The target is a bacterial Pleckstrin homology domain-containing protein from Microbacteriaceae.

Target sequence: MASVDGPARTGCPVCAPQGDSRRRPPIREPIVMETAPITAWTLQNEIPIPDDVNQLLVEGEQAVAAFKTFRDSAIFTTKRLIVRDAQGVTGKKVEIYSLPYSAINMWSSENAGKLDLNAEVELWTRAGHIKIKLGRGADVRRLDSLIAWAVLHSH

Starting minibinder: NPYVQYSKKERRAFKRTARRQMRNARRNPGLSRKERRDLLRYWRDTLRELKEADEEAAAQAAAAGQ

Modelled complex:
Amino acid sequence: MASVDGPARTGCPVCAPQGDSRRRPPIREPIVMETAPITAWTLQNEIPIPDDVNQLLVEGEQAVAAFKTFRDSAIFTTKRLIVRDAQGVTGKKVEIYSLPYSAINMWSSENAGKLDLNAEVELWTRAGHIKIKLGRGADVRRLDSLIAWAVLHSH
Amino acid sequence: NPYVQYSKKERRAFKRTARRQMRNARRNPGLSRKERRDLLRYWRDTLRELKEADEEAAAQAAAAGQ
């Protein structure tokens, strides 16, 4: 049963910016909003979905795309983006990050509809700002389409 | 076509994944009928793109060998 009452979980009207920062009188020491991402991932070329991904999924969830990262992979599913990050020099531990699509408030893509070196996609989420850099072999149009599908169809 | 950049071997691996995911979608009791239909269409389209990429790569190789 899906009940969606508009974007109440995405974007907070009370938290909306109080005007444009360019229109506020400057303070002697400028107030710098923290814009640094809480994490950044680099997605390279798309790869076949690894065989071991199914063991991470819940009933009613299916993987739809995977991308190589420097240490492991990123997997788009029907419900979330999973980023697997091998830890340490030996790689004996793997951290698994899960970003539910319902947590994405807004995203932007540099050069939507064009291919460009060093293209980036940025996500503003309930957990904070996440930057996705596109490495060699990555297609920003493909990534933007996946995120659009994920956000618009997961609600 | 996003798959032309890959080798034929790599495109075969993508095809195996698509076929596996279609089986998973058919067997997943947590999917609604619409979700199952949409996922099957998604993977079928993926297989079509992979077949087209094979044909495009073969045509490029033939033209380069002239």
């Amino acid at each position: 049963m899906a009940s969606v009452d508009g974007p109440a979980r995405t974007g907070c009207p009370v938290c909306a910016p109080q005007g444009d920062s360019r229109r506020r009188p400057p303070i002697r020491e400028p107030i710098v909003m923290e814009t640094a991402p809480i994490t950044a991932w680099t997605l390279q070329n798309e790869i076949p979905i690894p065989d071991d991904v199914n063991q991470l999924l819940v009933e009613g969830e299916q993987a739809v795309a995977a991308f190589k990262t420097f240490r492991d992979s990123a997997i788009f599913t029907t419900k979330r983006l999973i980023v697997r990050d091998a830890q340490g020099v030996t790689g004996k531990k793997v951290e698994i990050y899960s970003l539910p699509y319902s947590a994405i408030n807004m995203w932007s893509s540099e050069n939507a509809g064009k291919l460009d070196l060093n293209a980036e996609v940025e996500l503003w989420t309930r957990a904070g700002h996440i930057k996705i850099k596109l490495g060699r072999g990555a297609d920003v149009r493909r990534l933007d389409s996946l995120i659009a599908w994920a956000v618009l169809h997961s609600h | 076509n996003p798959y032309v950049q890959y080798s034929k071997k790599e495109r075969r691996a993508f095809k195996r994944t698509a076929r596996r995911q279609m089986r998973n979608a058919r067997r997943n009791p947590g999917l609604s009928r619409k979700e199952r239909r949409d996922l099957l269409r998604y993977w079928r389209d993926t297989l079509r793109e992979l077949k087209e990429a094979d044909e495009e790569a073969a045509a490029q190789a033939a033209a380069a060998g002239q």

Every structure and binding outcome here is a computed prediction, with no measurement behind it.

Trial 1 makes Y6→P in the starting binder, our parent sequence for now. Y6, in the N-terminal loop, rests on target N45 and hydrogen-bonds to the E46 backbone. By the model's reckoning, the variant is a far weaker binder than the parent sequence. It cannot be placed reliably on the target, probably because proline loses tyrosine's contacts and constrains the loop.

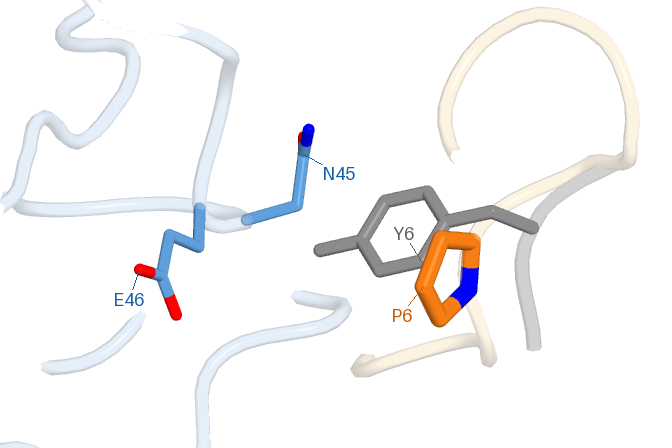
Y6→P beside target N45 and E46, overlaid on the parent's pose, with the old side chain gray, the new one orange and target residues blue. In every panel, a dashed line is a polar contact in that particular model; a bond that most other predictions lack is treated as absent in the text.

Trial 2 pairs Y6→I with F14→K in helix 1, where the phenylalanine lies across target E46, I47 and P48. The pair seems highly unfavorable to predicted binding. No convincing complex emerges. Lysine might complement E46, but losing both aromatic rings presumably outweighs any such attraction.

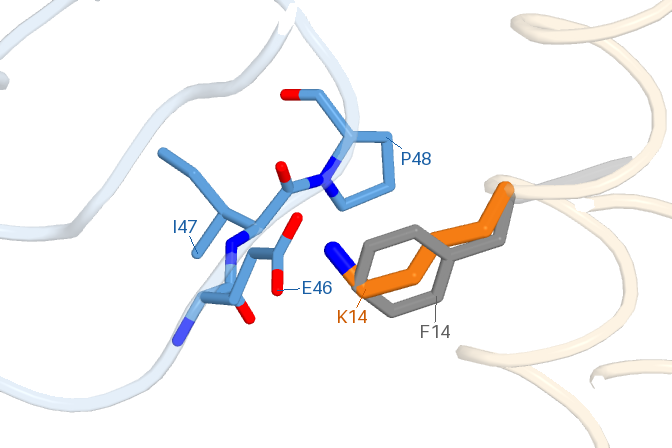
F14→K overlaid beside target E46, I47 and P48.

Trial 3 combines A25→G in helix 1 with G30→A in the following loop. A25 grazes target Q62, and G30 grazes E59 and G60. In simulations, the variant binds far less favorably than the parent sequence. Its placement is uncertain, and such faint contacts hardly explain the loss. Glycine may loosen the helix, or alanine may strain the turn.

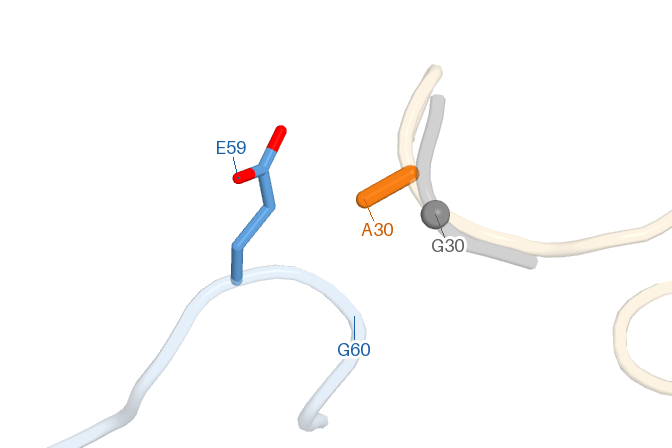
G30→A near target E59 and G60.

Trial 4 makes T17→H in helix 1 and L39→V in helix 2. T17 sits against target I49, and L39 against Q62 and T78. Should both be adopted, the target is predicted to be held far more weakly. The new contacts are unresolved; histidine could be too bulky, or valine too short.

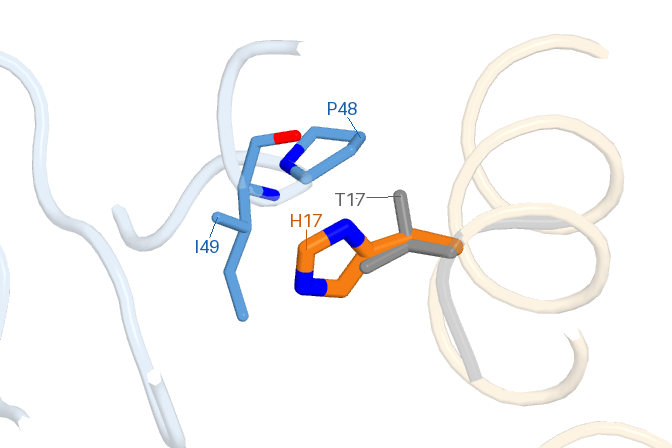
T17→H overlaid beside target P48 and I49.

Trial 5 tests F14→R alone, replacing the ring that covers target E46 to P48. The model rates this variant a far weaker binder than the parent sequence. It finds no dependable docking, suggesting that this patch needs a flat, nonpolar partner more than a countercharge for E46.

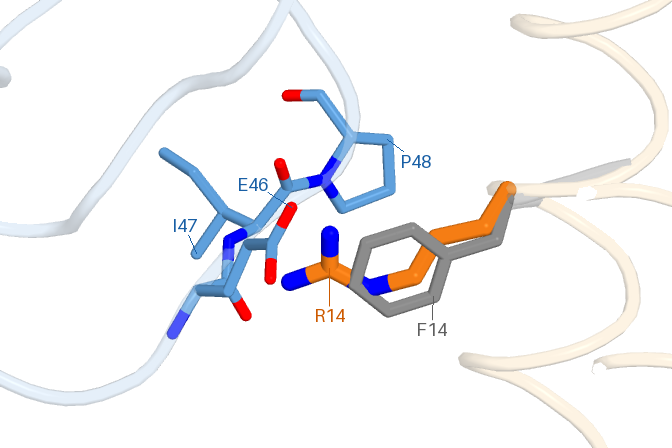
F14→R overlaid beside target E46, I47 and P48.

Trial 6 couples Q21→I with L31→Q. Q21, in helix 1, touches target I49 and hydrogen-bonds to Q62, while the loop's L31 leans on target G60. Placed in the parent sequence, these mutations seem unfavorable to computed binding. The binding geometry is unclear, but losing either glutamine's amide or leucine's nonpolar contact could be responsible.

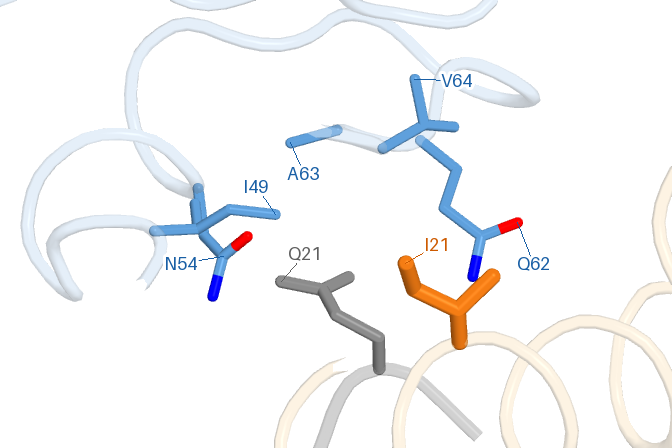
Q21→I among target I49, N54, Q62, A63 and V64.

Trial 7 makes Y42→F in helix 2. The tyrosine lies against target V64 and hydrogen-bonds to both its backbone and R142. In the simulated complex, the variant binds far less favorably than the parent sequence. It has no trustworthy pose. Since only the hydroxyl is removed, that group's hydrogen bonds probably anchor this helix.

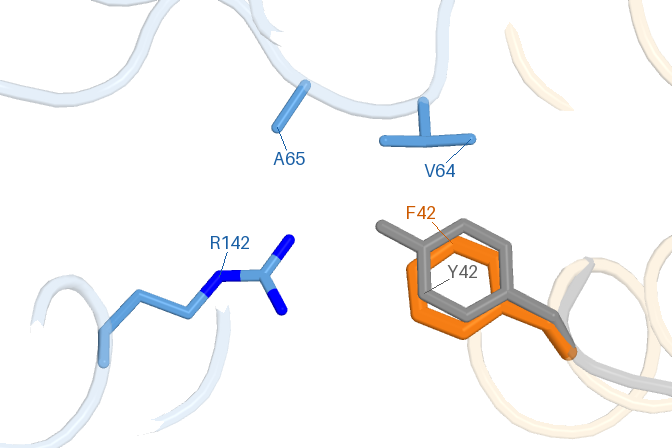
Y42→F overlaid beside target V64, A65 and R142.

Trial 8 introduces A13→M and Q21→W along helix 1. A13 skims target P48, and Q21 meets I49 and Q62. With both adopted, the target is expected to be held far more weakly. The model cannot seat the variant with confidence. Either larger side chain might crowd the interface, and Q21's amide is again missing.

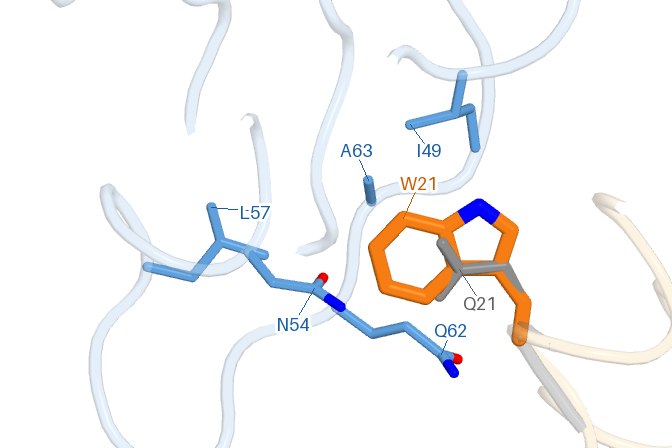
Q21→W overlaid among target I49, N54, L57, Q62 and A63.

Trial 9 joins Y3→Q to F14→M. Y3, in the N-terminal loop, only brushes target E46 and R142, whereas F14 covers E46 to P48. By the model's reckoning, this is a far weaker binder than the parent sequence. No clear arrangement is found. Flexible methionine may substitute poorly for a rigid ring, though Y3→Q could contribute.

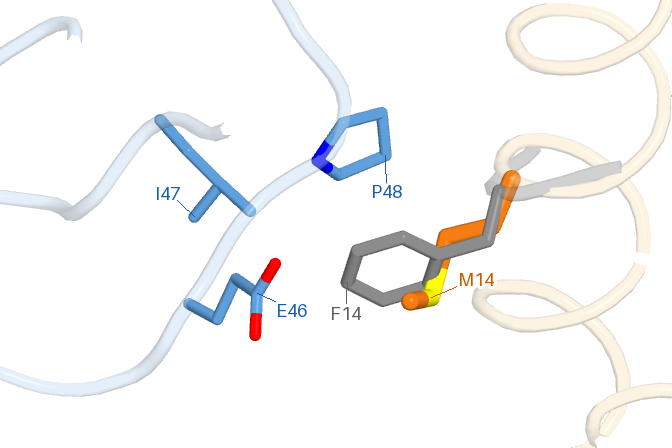
F14→M overlaid beside target E46, I47 and P48.

Trial 10 makes N1→P and A25→I. The terminal N1 has no lasting target contact, and A25 just reaches target Q62. Together they seem highly favorable to predicted binding, and the variant becomes the parent sequence. P1 now rests on target E46 and R142, and I25 on Q62. Binder N28 gains a hydrogen bond to the target's E61 backbone and binder L31 reaches Q62, while Q21's backbone loses its bond to Q62. Better packing at either site may explain the gain, but neither mutation is tested alone.

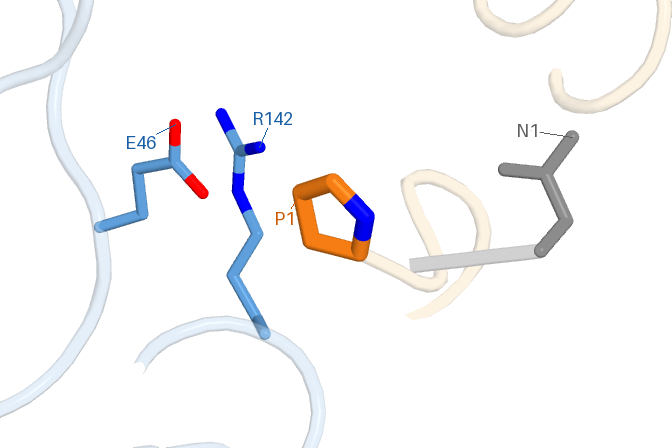
N1→P beside target E46 and R142, with the old binder overlaid on the new pose.

Trial 11 puts Y3→W and F14→L into this new parent. Y3 now lacks a regular partner, while F14 still covers target E46 to P48. In simulations, the variant binds far less favorably than the parent sequence. Its contacts cannot be read reliably. Hydrophobicity alone may not suffice at position 14, although the tryptophan confounds that reading.

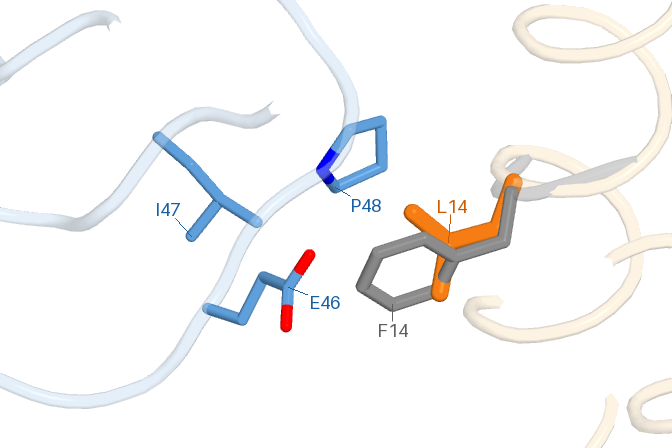
F14→L overlaid beside target E46, I47 and P48.

Trial 12, T17→S, trims a methyl group from a residue now touching target P48 and I49. Should it be adopted, the target is predicted to be held more tightly, so it joins the parent sequence. S17 keeps the P48 contact and hydrogen-bonds to the I49 backbone, while binder P29 settles against target E59. The smaller side chain probably lets the hydroxyl approach the backbone, which also fits the poor showing of the variant carrying histidine here.

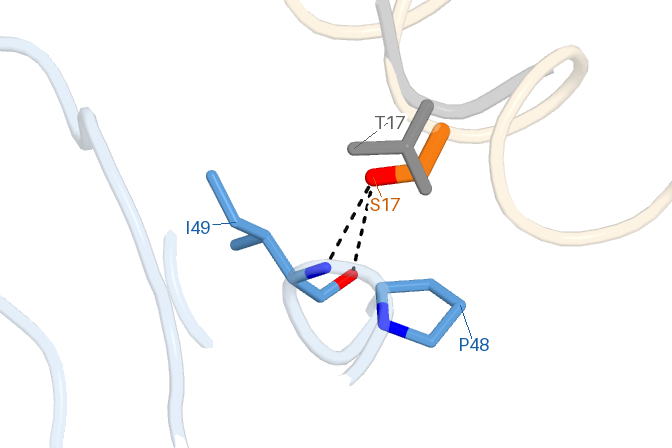
T17→S beside target P48 and I49.

Trial 13 makes L31→E, where the loop leucine lies against target G60 and Q62. The model reckons this a far weaker binder than the parent sequence. The binder shifts, and E31 makes no stable contact. P29 leaves target E59, and N28 trades its bond to target E61 for one from its own backbone to Q62. Lost packing, perhaps with repulsion from the acidic E59 and E61, is the likely cause.

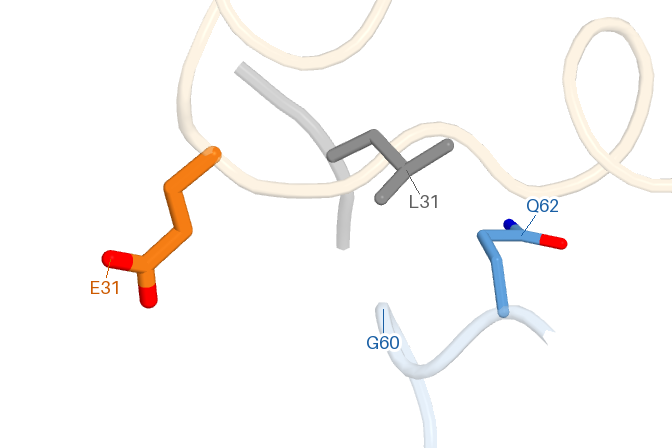
L31→E beside target G60 and Q62.

Trial 14 combines P1→L and A13→F. In the current parent, P1 no longer holds a steady contact, and A13 skims target P48. The combination appears strongly unfavorable to modelled binding. No credible complex results. Both this variant and the one carrying A13→M enlarge position 13, hinting at limited room, but neither isolates that change.

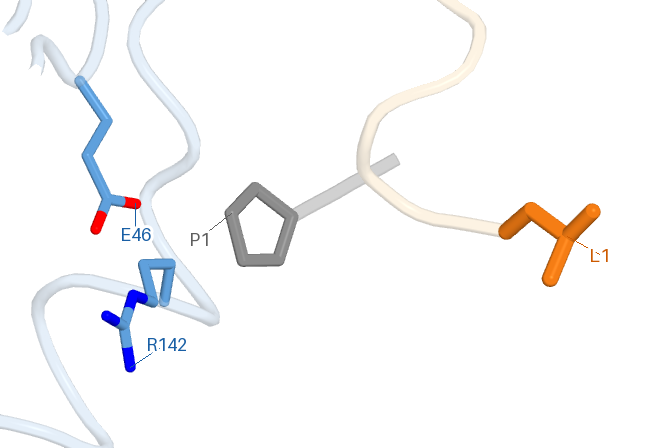
P1→L overlaid near target E46 and R142.

Trial 15, N28→A, replaces a loop residue that hydrogen-bonds to the backbone of target G60 and E61. In simulations, the variant binds about as favorably as the parent sequence, which is retained. A28 merely grazes target Q62. The lost bonds apparently add little net benefit, perhaps because water can replace them.

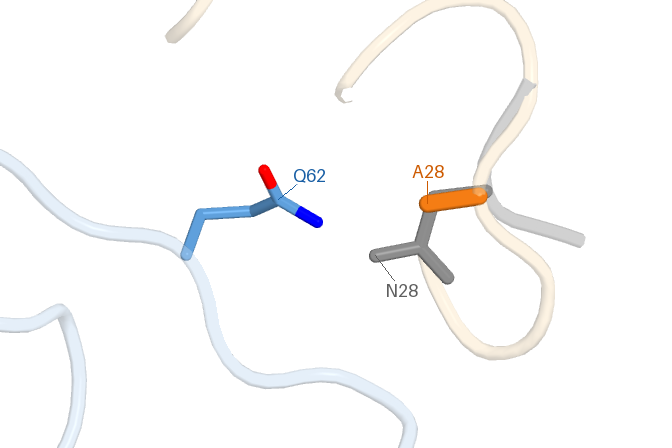
N28→A near target Q62, with the old binder overlaid on the new pose.

Trial 16 makes K34→M at a helix 2 position with no persistent target contact. Were it adopted, the target would be held about equally tightly, by prediction, and the parent sequence keeps K34. Methionine finds no steady partner either, which probably explains the indifference.

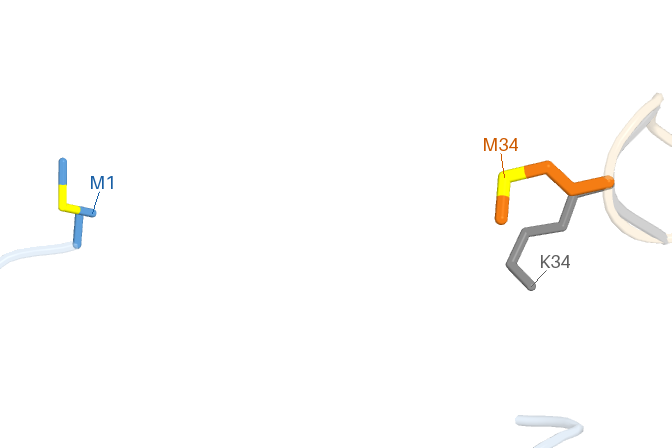
K34→M shown with target M1.

Trial 17 tries N28→Y, again replacing the asparagine bonded to target G60 and E61. By the model's reckoning, the variant is a far weaker binder than the parent sequence. Its position on the target is unresolved. Because alanine is tolerated here, tyrosine's bulk is a likelier cause than the missing hydrogen bonds.

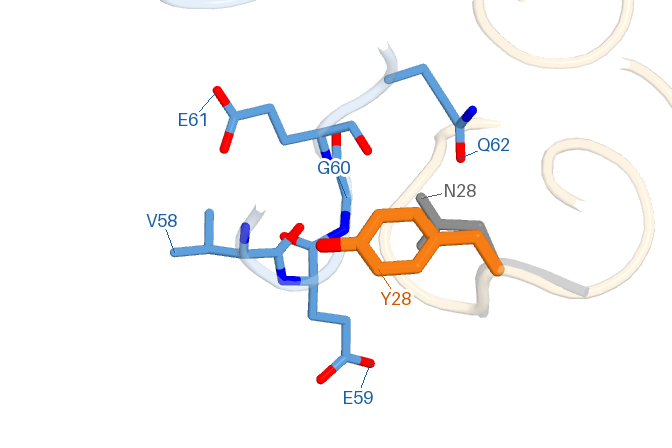
N28→Y overlaid beside target V58 through Q62.

Trial 18 makes R20→T and I25→A in helix 1. R20 hydrogen-bonds to the target's I49 backbone and forms a salt bridge with D51, while I25 rests on target Q62. The pair seems roughly inconsequential for predicted binding, and the parent sequence stands. T20 has no steady contact, A25 bonds through its backbone to Q62, and P1 regains target E46. These gains may offset the losses, or R20 and I25 may matter less than their contacts suggest.

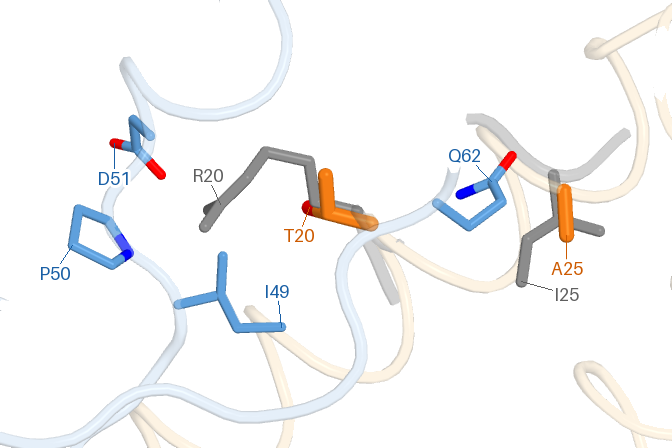
R20→T and I25→A with target I49, P50, D51 and Q62.

The best design overall comes from trial 12 and carries N1→P, T17→S and A25→I. It is predicted to bind far better than the starting binder, with a confidently modelled interface.

Final sequence: PPYVQYSKKERRAFKRSARRQMRNIRRNPGLSRKERRDLLRYWRDTLRELKEADEEAAAQAAAAGQ

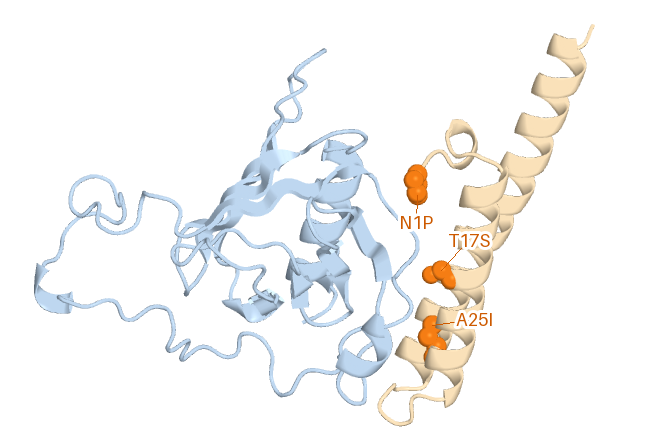
The final complex, with the target pale blue, the binder pale orange and side chains that differ from the start as orange spheres.

The predictions favor a binder that combines close packing with hydrogen bonds to the target's backbone. Along target E46 to I49, that means tyrosine at binder position 6, phenylalanine at 14 and serine's small hydroxyl-bearing side chain at 17. At target V64 and R142, it means Y42 with its hydroxyl intact, and against target G60 and Q62, the nonpolar L31. Binder P1 and I25 are favored as a pair, though their shares are unknown. Q21 and L39 look worth keeping but are changed only alongside other residues, and W43, lying on target I49 and V64, is untested.

The predictions argue against proline at binder position 6, positive charge at 14, a large ring at 28 and an acid at 31, and more tentatively against bulk at 13, 17 or 21. They allow more freedom at 34, and tolerate alanine at 28 and, in combination with I25→A, the loss of R20's salt bridge.